Scientist: The target is the protein component of ribonuclease P from Chloroflexota. Its sequence is: MKKELRIRKPLDFSHVYTNGRSWVNGLLVLKALHVDNSHESRFGFTVARRTGNTVVRNTVKRRLRESVRHTLVKDGWDMIFVARQKAAVVSYQELRDAVQSILSKANLLTIDRQEKT

The starting nanobody is: QVQLQESGGGLVQAGGSLRLSCAASGGNTALLINGWFRQAPGKEREFVAASDILYDSTYYADSVRGRFTISRDNAKNTVYLEMNSLKPEDTAVYYCAASQAPGDGVTRRSQYKFWGQGTQVTVSS

Structure prediction before any mutation:
């Protein structure tokens, strides 16, 4: 899989914010709304406005997208990752760990049961 | 469908302390901004305190700064207002409020979509 599917329309973001479930960790807020199990999940990325200038915010967004692209997630969800201010001053590995942790907290990671052997 | 319920109000002597709680229920949504407002008889509802999770920041009205502390327990979906050194002018109905979306106007009532029913705090001399 080369690219994640993106939430693009403002109304789709608003729908997730209004009707979705939410989780928080030290670096991130995850908002997620279940859509349909046969539907590929779509992703949104938002950085808190006062996190930094445009270059800083775009760097954080890029690292978030990269972290999510390398993560096996359940299908059927619209997911928005909101970076908290601290996300701009941590390492890429710390941000990637935070993505894994918040998805685990939300039970949105895909778990392969074949590993038991 | 988020519901907020205040508790912990009551009658207290001037100089005393009180802790208000605001429990959130209904529809597992993280509340990104939590606020407390108060309304004294004959006055408009005014900002008291807020907590903004995105910036890990708290905000206070000048009249309560240094005496009141807002905090939250995310595991319990509960927000607290610790009120110390209470004065008769703190007498009001206290409302908790919340927003599920980011915003910069934490002192404005329009920032908040969800509101509690209010709890009475009365400070006697």
């Amino acid at each position: 899989m080369k690219k994640e599917l993106r939430i693009r329309k403002p109304l789709d973001f608003s729908h997730v914010y209004t009707n979705g479930r939410s989780w928080v960790n030290g670096l991130l807020v995850l908002k997620a709304l279940h859509v349909d199990n046969s539907h590929e999940s779509r992703f949104g990325f938002t950085v808190a406005r006062r996190t930094g200038n445009t270059v800083v915010r775009n760097t954080v967004k890029r690292r978030l997208r990269e972290s999510v692209r390398h993560t096996l997630v359940k299908d059927g969800w619209d997911m928005i990752f909101v970076a908290r201010q601290k996300a701009a001053v941590v390492s890429y590995q710390e941000l990637r760990d935070a993505v894994q942790s918040i998805l685990s907290k939300a039970n949105l990671l895909t778990i392969d049961r074949q590993e038991k052997t | 469908q988020v519901q907020l319920q205040e508790s912990g109000g009551g009658l207290v002597q001037a100089g005393g302390s009180l802790r208000l709680s605001c429990a959130a229920s209904g529809g597992n949504t993280a509340l990104l901004i939590n606020g407390w407002f108060r309304q004294a008889p004959g006055k408009e509802r005014e900002f008291v305190a807020a907590s903004d999770i995105l910036y890990d920041s708290t905000y206070y009205a000048d009249s309560v700064r240094g005496r009141f502390t807002i905090s939250r327990d995310n595991a319990k979906n509960t927000v607290y207002l610790e009120m110390n050194s209470l004065k008769p002018e703190d007498t009001a109905v206290y409302y908790c409020a919340a927003s599920q979306a980011p915003g910069d106007g934490v002192t404005r009532r329009s920032q908040y979509k969800f509101w509690g029913q209010g709890t009475q705090v009365t400070v006697s001399s």

Where does it sit?

Colleague: On target strands carrying Ser22, Val24, Val29, Lys31 and Val82, bordered by Tyr17, Arg49, Arg50, Arg84 and Gln85. Numbering is sequential along each chain, without an antibody scheme. All structures and changes in binding here are computed, not measured.

Scientist: What happens with serine in place of the binder's Thr29 and aspartate in place of Gly105?

Colleague: That ranks lower, so the start remains the running best. Thr29 in CDR1 hydrogen-bonds to target Ser22 and Lys31, while Gly105 in CDR3 has no lasting contact. The new design cannot be placed reliably, leaving the cause unclear.

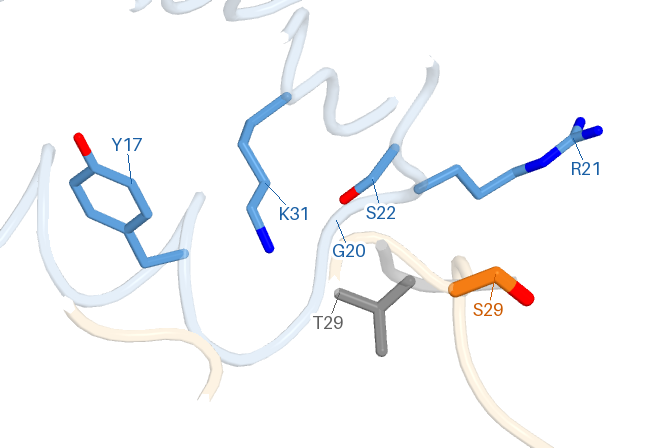
Serine (orange) in place of Thr29 (gray), overlaid on the earlier pose near target Ser22 and Lys31 (blue). Here and below, any dashes link polar atoms that lie close in one sampled model; only those that persist from model to model count as bonds in the text.

Scientist: And valine in place of Leu54, with phenylalanine in place of Gln100?

Colleague: The pair is expected to help and is kept. In CDR2, Val54 retains the backbone hydrogen bond with target Gln85 but loses leucine's packing against Ala48 and Val82. In CDR3, Phe100 trades a backbone bond to target Lys31 for contact with Tyr17. Pairing aromatic rings may compensate, though the binder also shifts, and its Thr29 and Tyr55 lose hydrogen bonds.

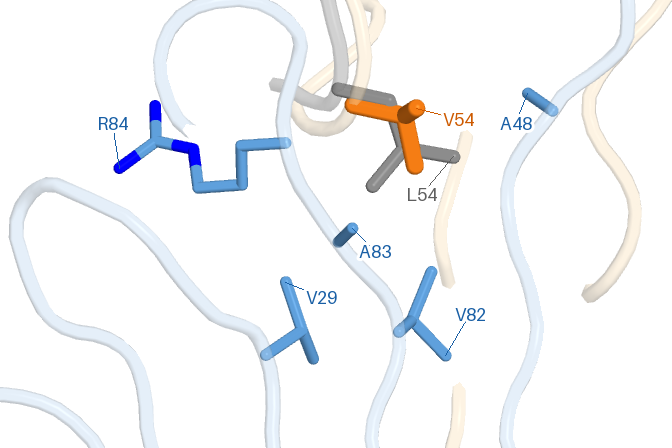
Valine in place of Leu54, near target Ala48 and Val82.

Scientist: What about aspartate in place of Asn28 and isoleucine in place of Ala30?

Colleague: This ranks higher and becomes the running best. The larger Ile30 rests against target Ser22 and Val24, adding a backbone bond to Ser22. Asp28 only grazes target Arg21, where asparagine packs, and binder Asp104 gains a salt bridge to target Arg49. Better packing and charge matching could both contribute.

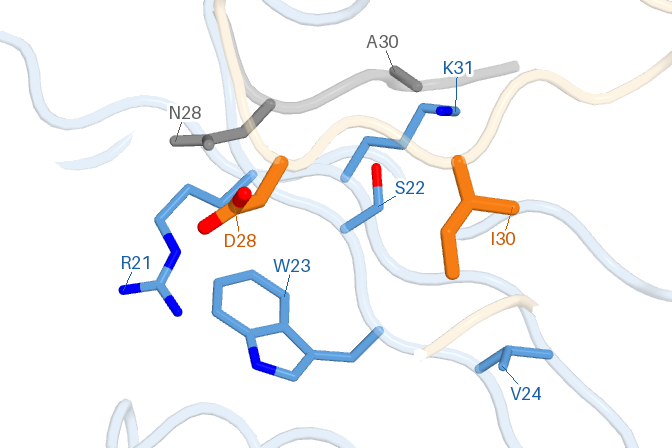
Isoleucine in place of Ala30 and aspartate in place of Asn28, near target Arg21, Ser22 and Val24, with the old binder overlaid on the new pose.

Scientist: Valine in place of Ile30, with glutamate in place of Asp52?

Colleague: That is inferior by the score and is dropped. Val30 keeps isoleucine's contacts, and the longer Glu52 turns a glancing contact with target Arg50 into a salt bridge. The contacts don't explain the decline.

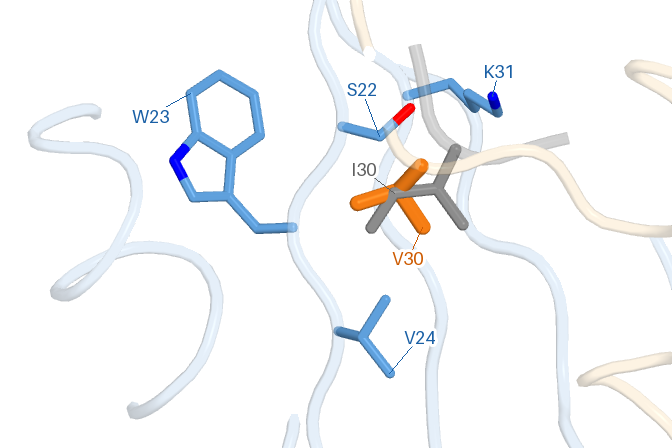
Valine in place of Ile30, near target Ser22 and Val24.

Scientist: How about valine in place of Ile53 and isoleucine in place of Tyr55?

Colleague: They are expected to reduce affinity sharply, so neither stays. Val53 keeps its backbone bond to target Arg84 but no longer reaches Val24 and Val29. Ile55 still touches target Arg50 but loses the bond to its backbone, and exchanges Ala48 for Gln85. The smaller side chains probably cover the surface less well.

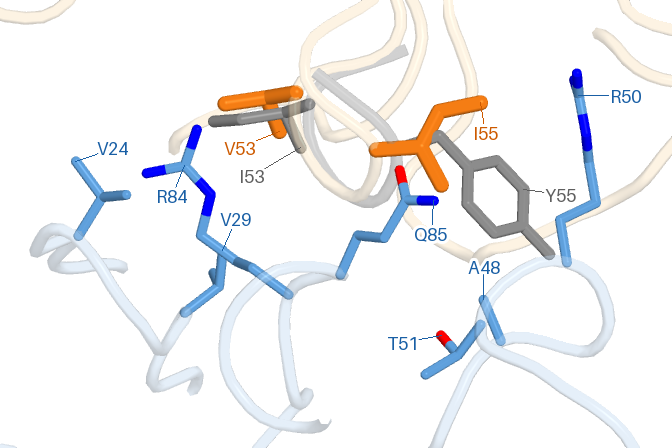
Isoleucine in place of Tyr55 and valine in place of Ile53, near target Val24, Val29 and Arg50.

Scientist: Proline in place of Asp28, with tryptophan in place of Leu32?

Colleague: This ranks far lower and is set aside. Pro28 sits closer against target Arg21, and Trp32 adds target Tyr17 and Val82 to leucine's Val29 and Lys31. Lost charge, a stiffened loop or excess bulk might outweigh that wider contact.

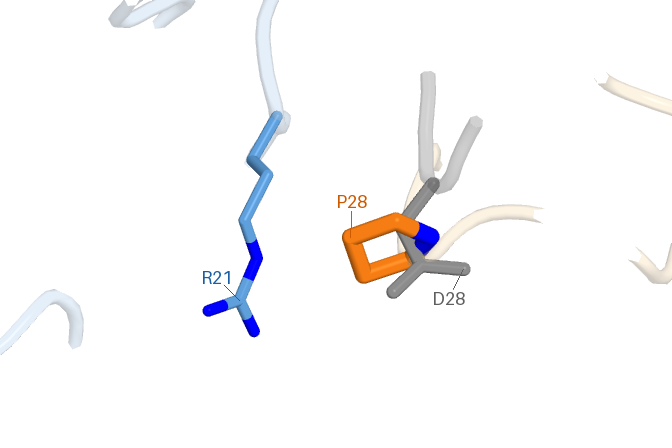
Proline in place of Asp28, beside target Arg21.

Scientist: And histidine in place of Asp56, with leucine in place of Phe100?

Colleague: Together they are expected to hurt, so the running best stands. Asp56's salt bridge to target Arg84 disappears, as does Phe100's packing against target Tyr17 and Thr18. Neither replacement finds a steady partner, and the binder moves.

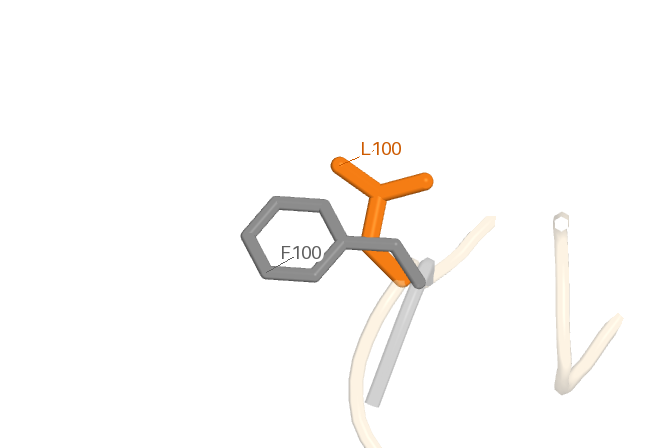
Leucine in place of Phe100, with the old binder overlaid on the new pose and no target residue close enough to draw.

Scientist: Methionine in place of Tyr55, with tyrosine in place of Phe100?

Colleague: That is predicted to be advantageous, and both carry forward. Met55 gives up target Ala48 and the bond to Arg50's backbone, lying along Arg50, Thr51 and Gln85, where its flexibility may suit. Tyr100 keeps target Tyr17 but loses Thr18, and binder Val54 now meets target Val82.

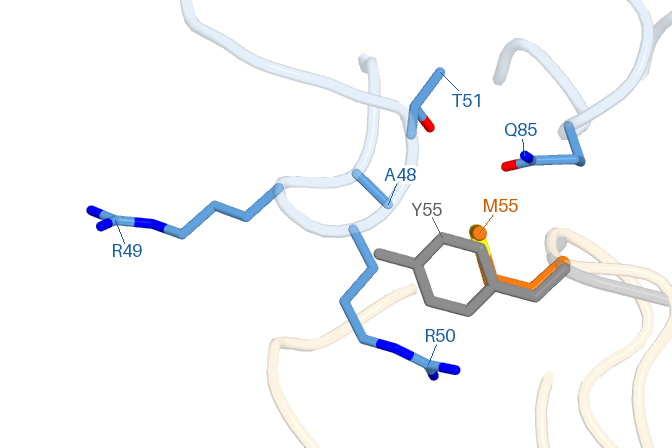
Methionine in place of Tyr55, near target Arg50, Thr51 and Gln85.

Scientist: What of phenylalanine in place of Ile53 and glycine in place of Asp104?

Colleague: The design ranks lower and is dropped. Phe53 extends its packing from target Val24 to Val29 and Arg84. Gly104, however, exchanges a salt bridge with target Arg49 for a backbone bond to Arg50, and binder Asp28 loses a bridge to target Lys31. Those charge pairs may matter more.

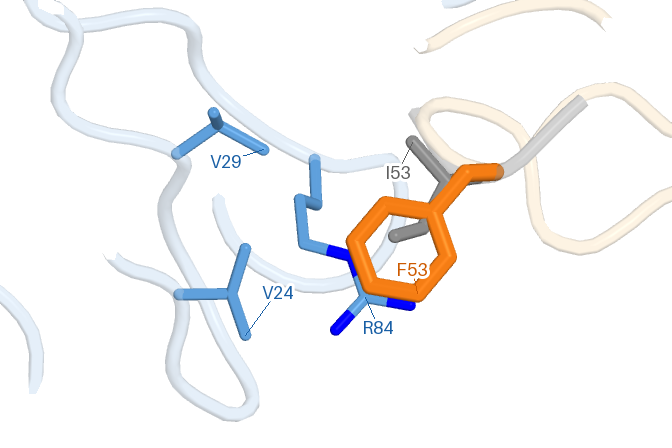
Phenylalanine in place of Ile53, near target Val24, Val29 and Arg84.

Scientist: Tyrosine in place of Leu32, with isoleucine in place of Pro102?

Colleague: These are expected to enhance affinity, giving a new running best. Tyr32 keeps target Val29, trades Lys31 for Tyr17 and hydrogen-bonds to Ser22, which leucine's side chain cannot do. Ile102 extends beyond target Tyr17 to Thr46, Ala48 and Val82, plausibly burying more nonpolar surface. Binder Ile30 loses its backbone bond to target Lys31.

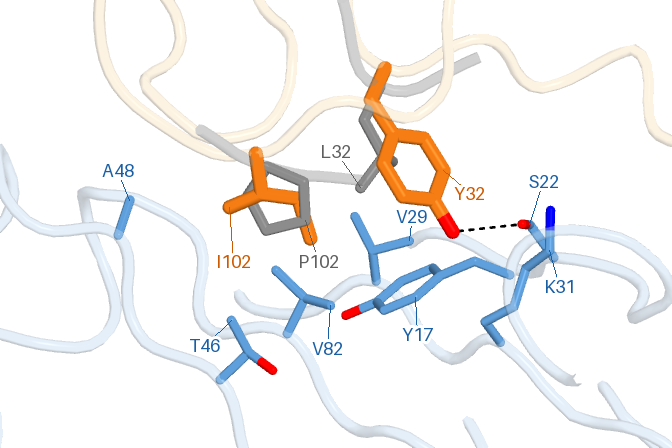
Isoleucine in place of Pro102 and tyrosine in place of Leu32, near target Tyr17, Ser22 and Val82.

Scientist: And glutamine in place of Asp28, with tryptophan in place of Asp104?

Colleague: That is predicted to be very damaging and is discarded. In the running best, Asp28 lies against target Arg21, hydrogen-bonds to Ser22 and forms a salt bridge with Lys31, while binder Asp104 touches target Arg50. No dependable pose emerges, but removing acids beside this basic surface may be costly.

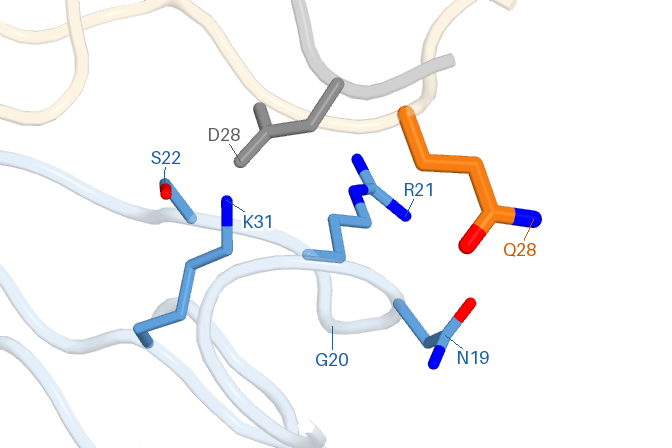
Glutamine in place of Asp28, overlaid on the earlier pose near target Ser22 and Lys31.

Scientist: Arginine in place of Asp28, with threonine in place of Val54?

Colleague: It is far inferior by the score, so neither is kept. Its placement is uncertain. Arginine would bring positive charge toward target Lys31, and threonine would put a hydroxyl where valine meets the target's nonpolar Val82.

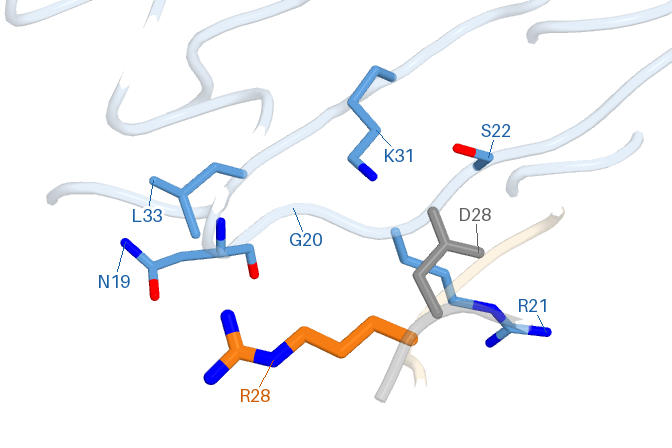
Arginine in place of Asp28, overlaid on the earlier pose near target Arg21 and Lys31.

Scientist: What about leucine in place of Tyr32 and threonine in place of Asp104?

Colleague: They are expected to hurt greatly and are dropped. Leu32 regains target Lys31 but loses Tyr17 and the Ser22 bond. Thr104 leaves target Arg50, and binder Ile102 also loses target Tyr17, suggesting that these neighboring contacts support each other.

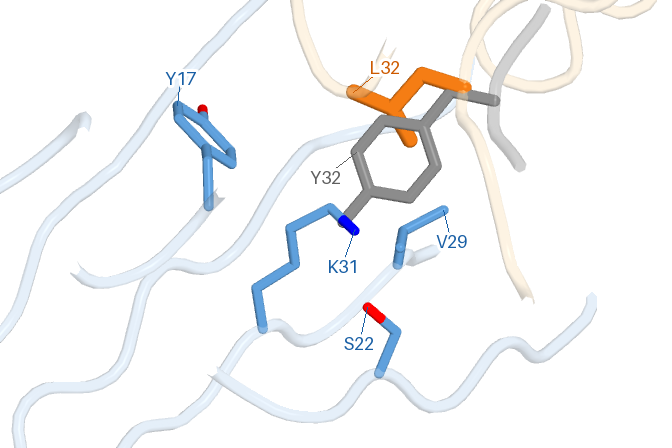
Leucine in place of Tyr32, near target Tyr17, Ser22 and Lys31.

Scientist: Asparagine in place of Asp28, with alanine in place of Ile30?

Colleague: This ranks much lower, and the running best holds. There is no trustworthy pose, but asparagine lacks the charge for target Lys31, and alanine offers less surface to Ser22 and Val24.

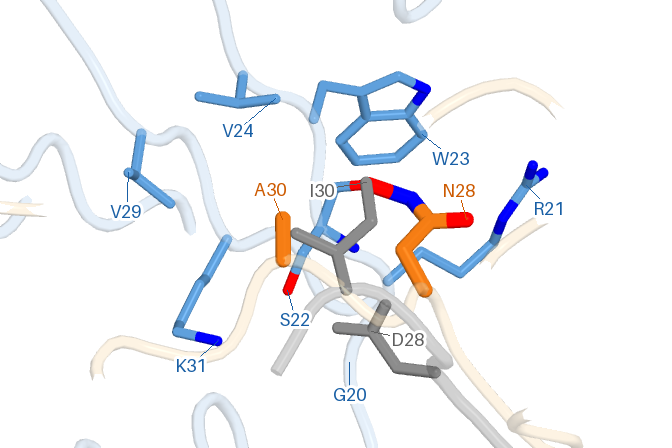
Asparagine in place of Asp28 and alanine in place of Ile30, near target Ser22, Val24 and Lys31.

Scientist: And methionine in place of Val54, with histidine in place of Tyr59?

Colleague: The swaps are expected to reduce affinity greatly and are not kept. Val54 touches target Val82 and bonds to Gln85's backbone, while binder Tyr59 hydrogen-bonds to target Arg50. Methionine might crowd and histidine fall short, but the pose is too uncertain to tell.

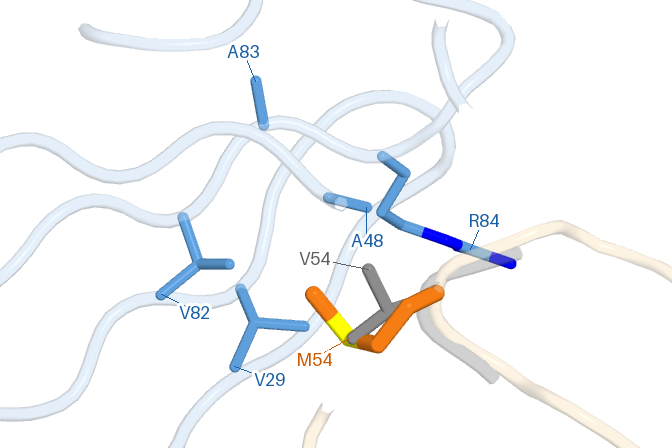
Methionine in place of Val54, near target Ala48 and Val82.

Scientist: Asparagine in place of Asp28, with glutamine in place of Tyr100?

Colleague: By the score, that is far inferior, so it goes no further. The binder shifts, and Asn28 merely brushes target Pro10, without aspartate's bonds to Ser22 and Lys31. Gln100 loses tyrosine's faint contact with target Tyr17 and Lys31, and binder Met55 leaves target Gln85.

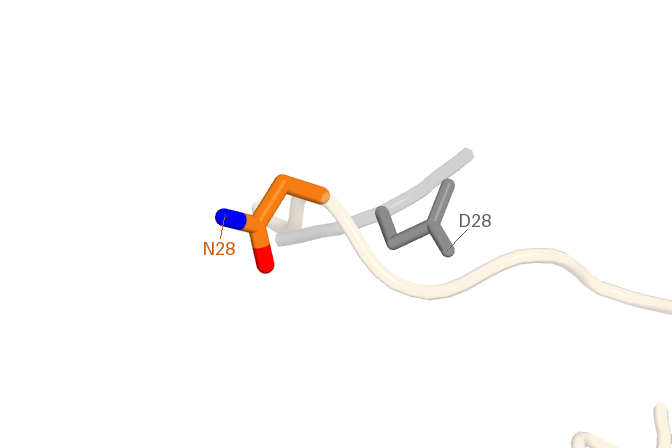
Asparagine in place of Asp28, with the old binder overlaid on the new pose and no target residue close enough to draw.

Scientist: Tryptophan in place of Tyr100, with glycine in place of Asp104?

Colleague: This is predicted to be strongly damaging and is dropped. Trp100 meets target Tyr17 more fully, but Gly104 loses target Arg50. The missing charge, a looser loop or the larger ring could be responsible.

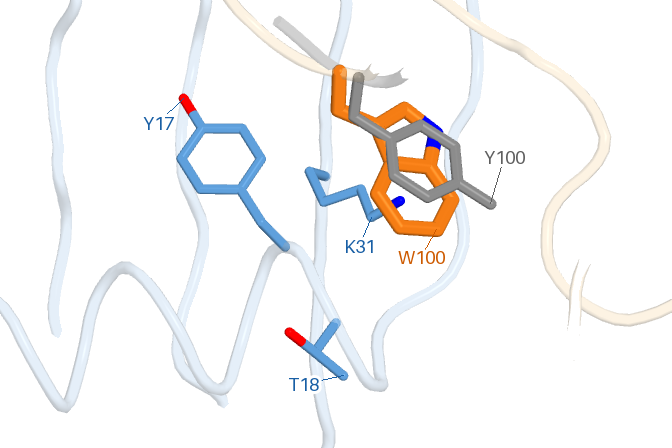
Tryptophan in place of Tyr100, near target Tyr17, Thr18 and Lys31.

Scientist: Which design is best overall?

Colleague: The one combining Asp28, Ile30, Tyr32, Val54, Met55, Tyr100 and Ile102. It ranks far higher than the start, with a confidently predicted interface: QVQLQESGGGLVQAGGSLRLSCAASGGDTILYINGWFRQAPGKEREFVAASDIVMDSTYYADSVRGRFTISRDNAKNTVYLEMNSLKPEDTAVYYCAASYAIGDGVTRRSQYKFWGQGTQVTVSS

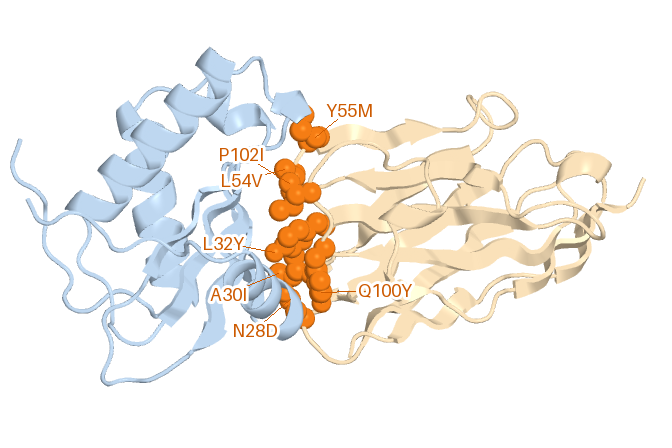
The final complex, with the target pale blue, the binder pale orange and side chains that differ from the start as orange spheres.

Scientist: What does this target want from a binder?

Colleague: The swaps come in pairs, so individual roles are inferred. In CDR1, the predictions favor aspartate at 28 for target Ser22 and Lys31, isoleucine at 30 against target Val24, and tyrosine at 32, offering a ring and a hydroxyl to target Tyr17 and Ser22.

In CDR2, they favor aliphatic residues at 53 and 54, their backbones bonding to target Arg84 and Gln85, with flexible Met55 and hydrogen-bonding Tyr59 beside target Arg50. In CDR3, they favor a modest aromatic at 100, isoleucine at 102 across target Tyr17, Thr46, Ala48 and Val82, and aspartate at 104 near the target's arginines.

They argue against removing the binder's acids, especially Asp28 and Asp104, and against adding large rings simply to gain contact.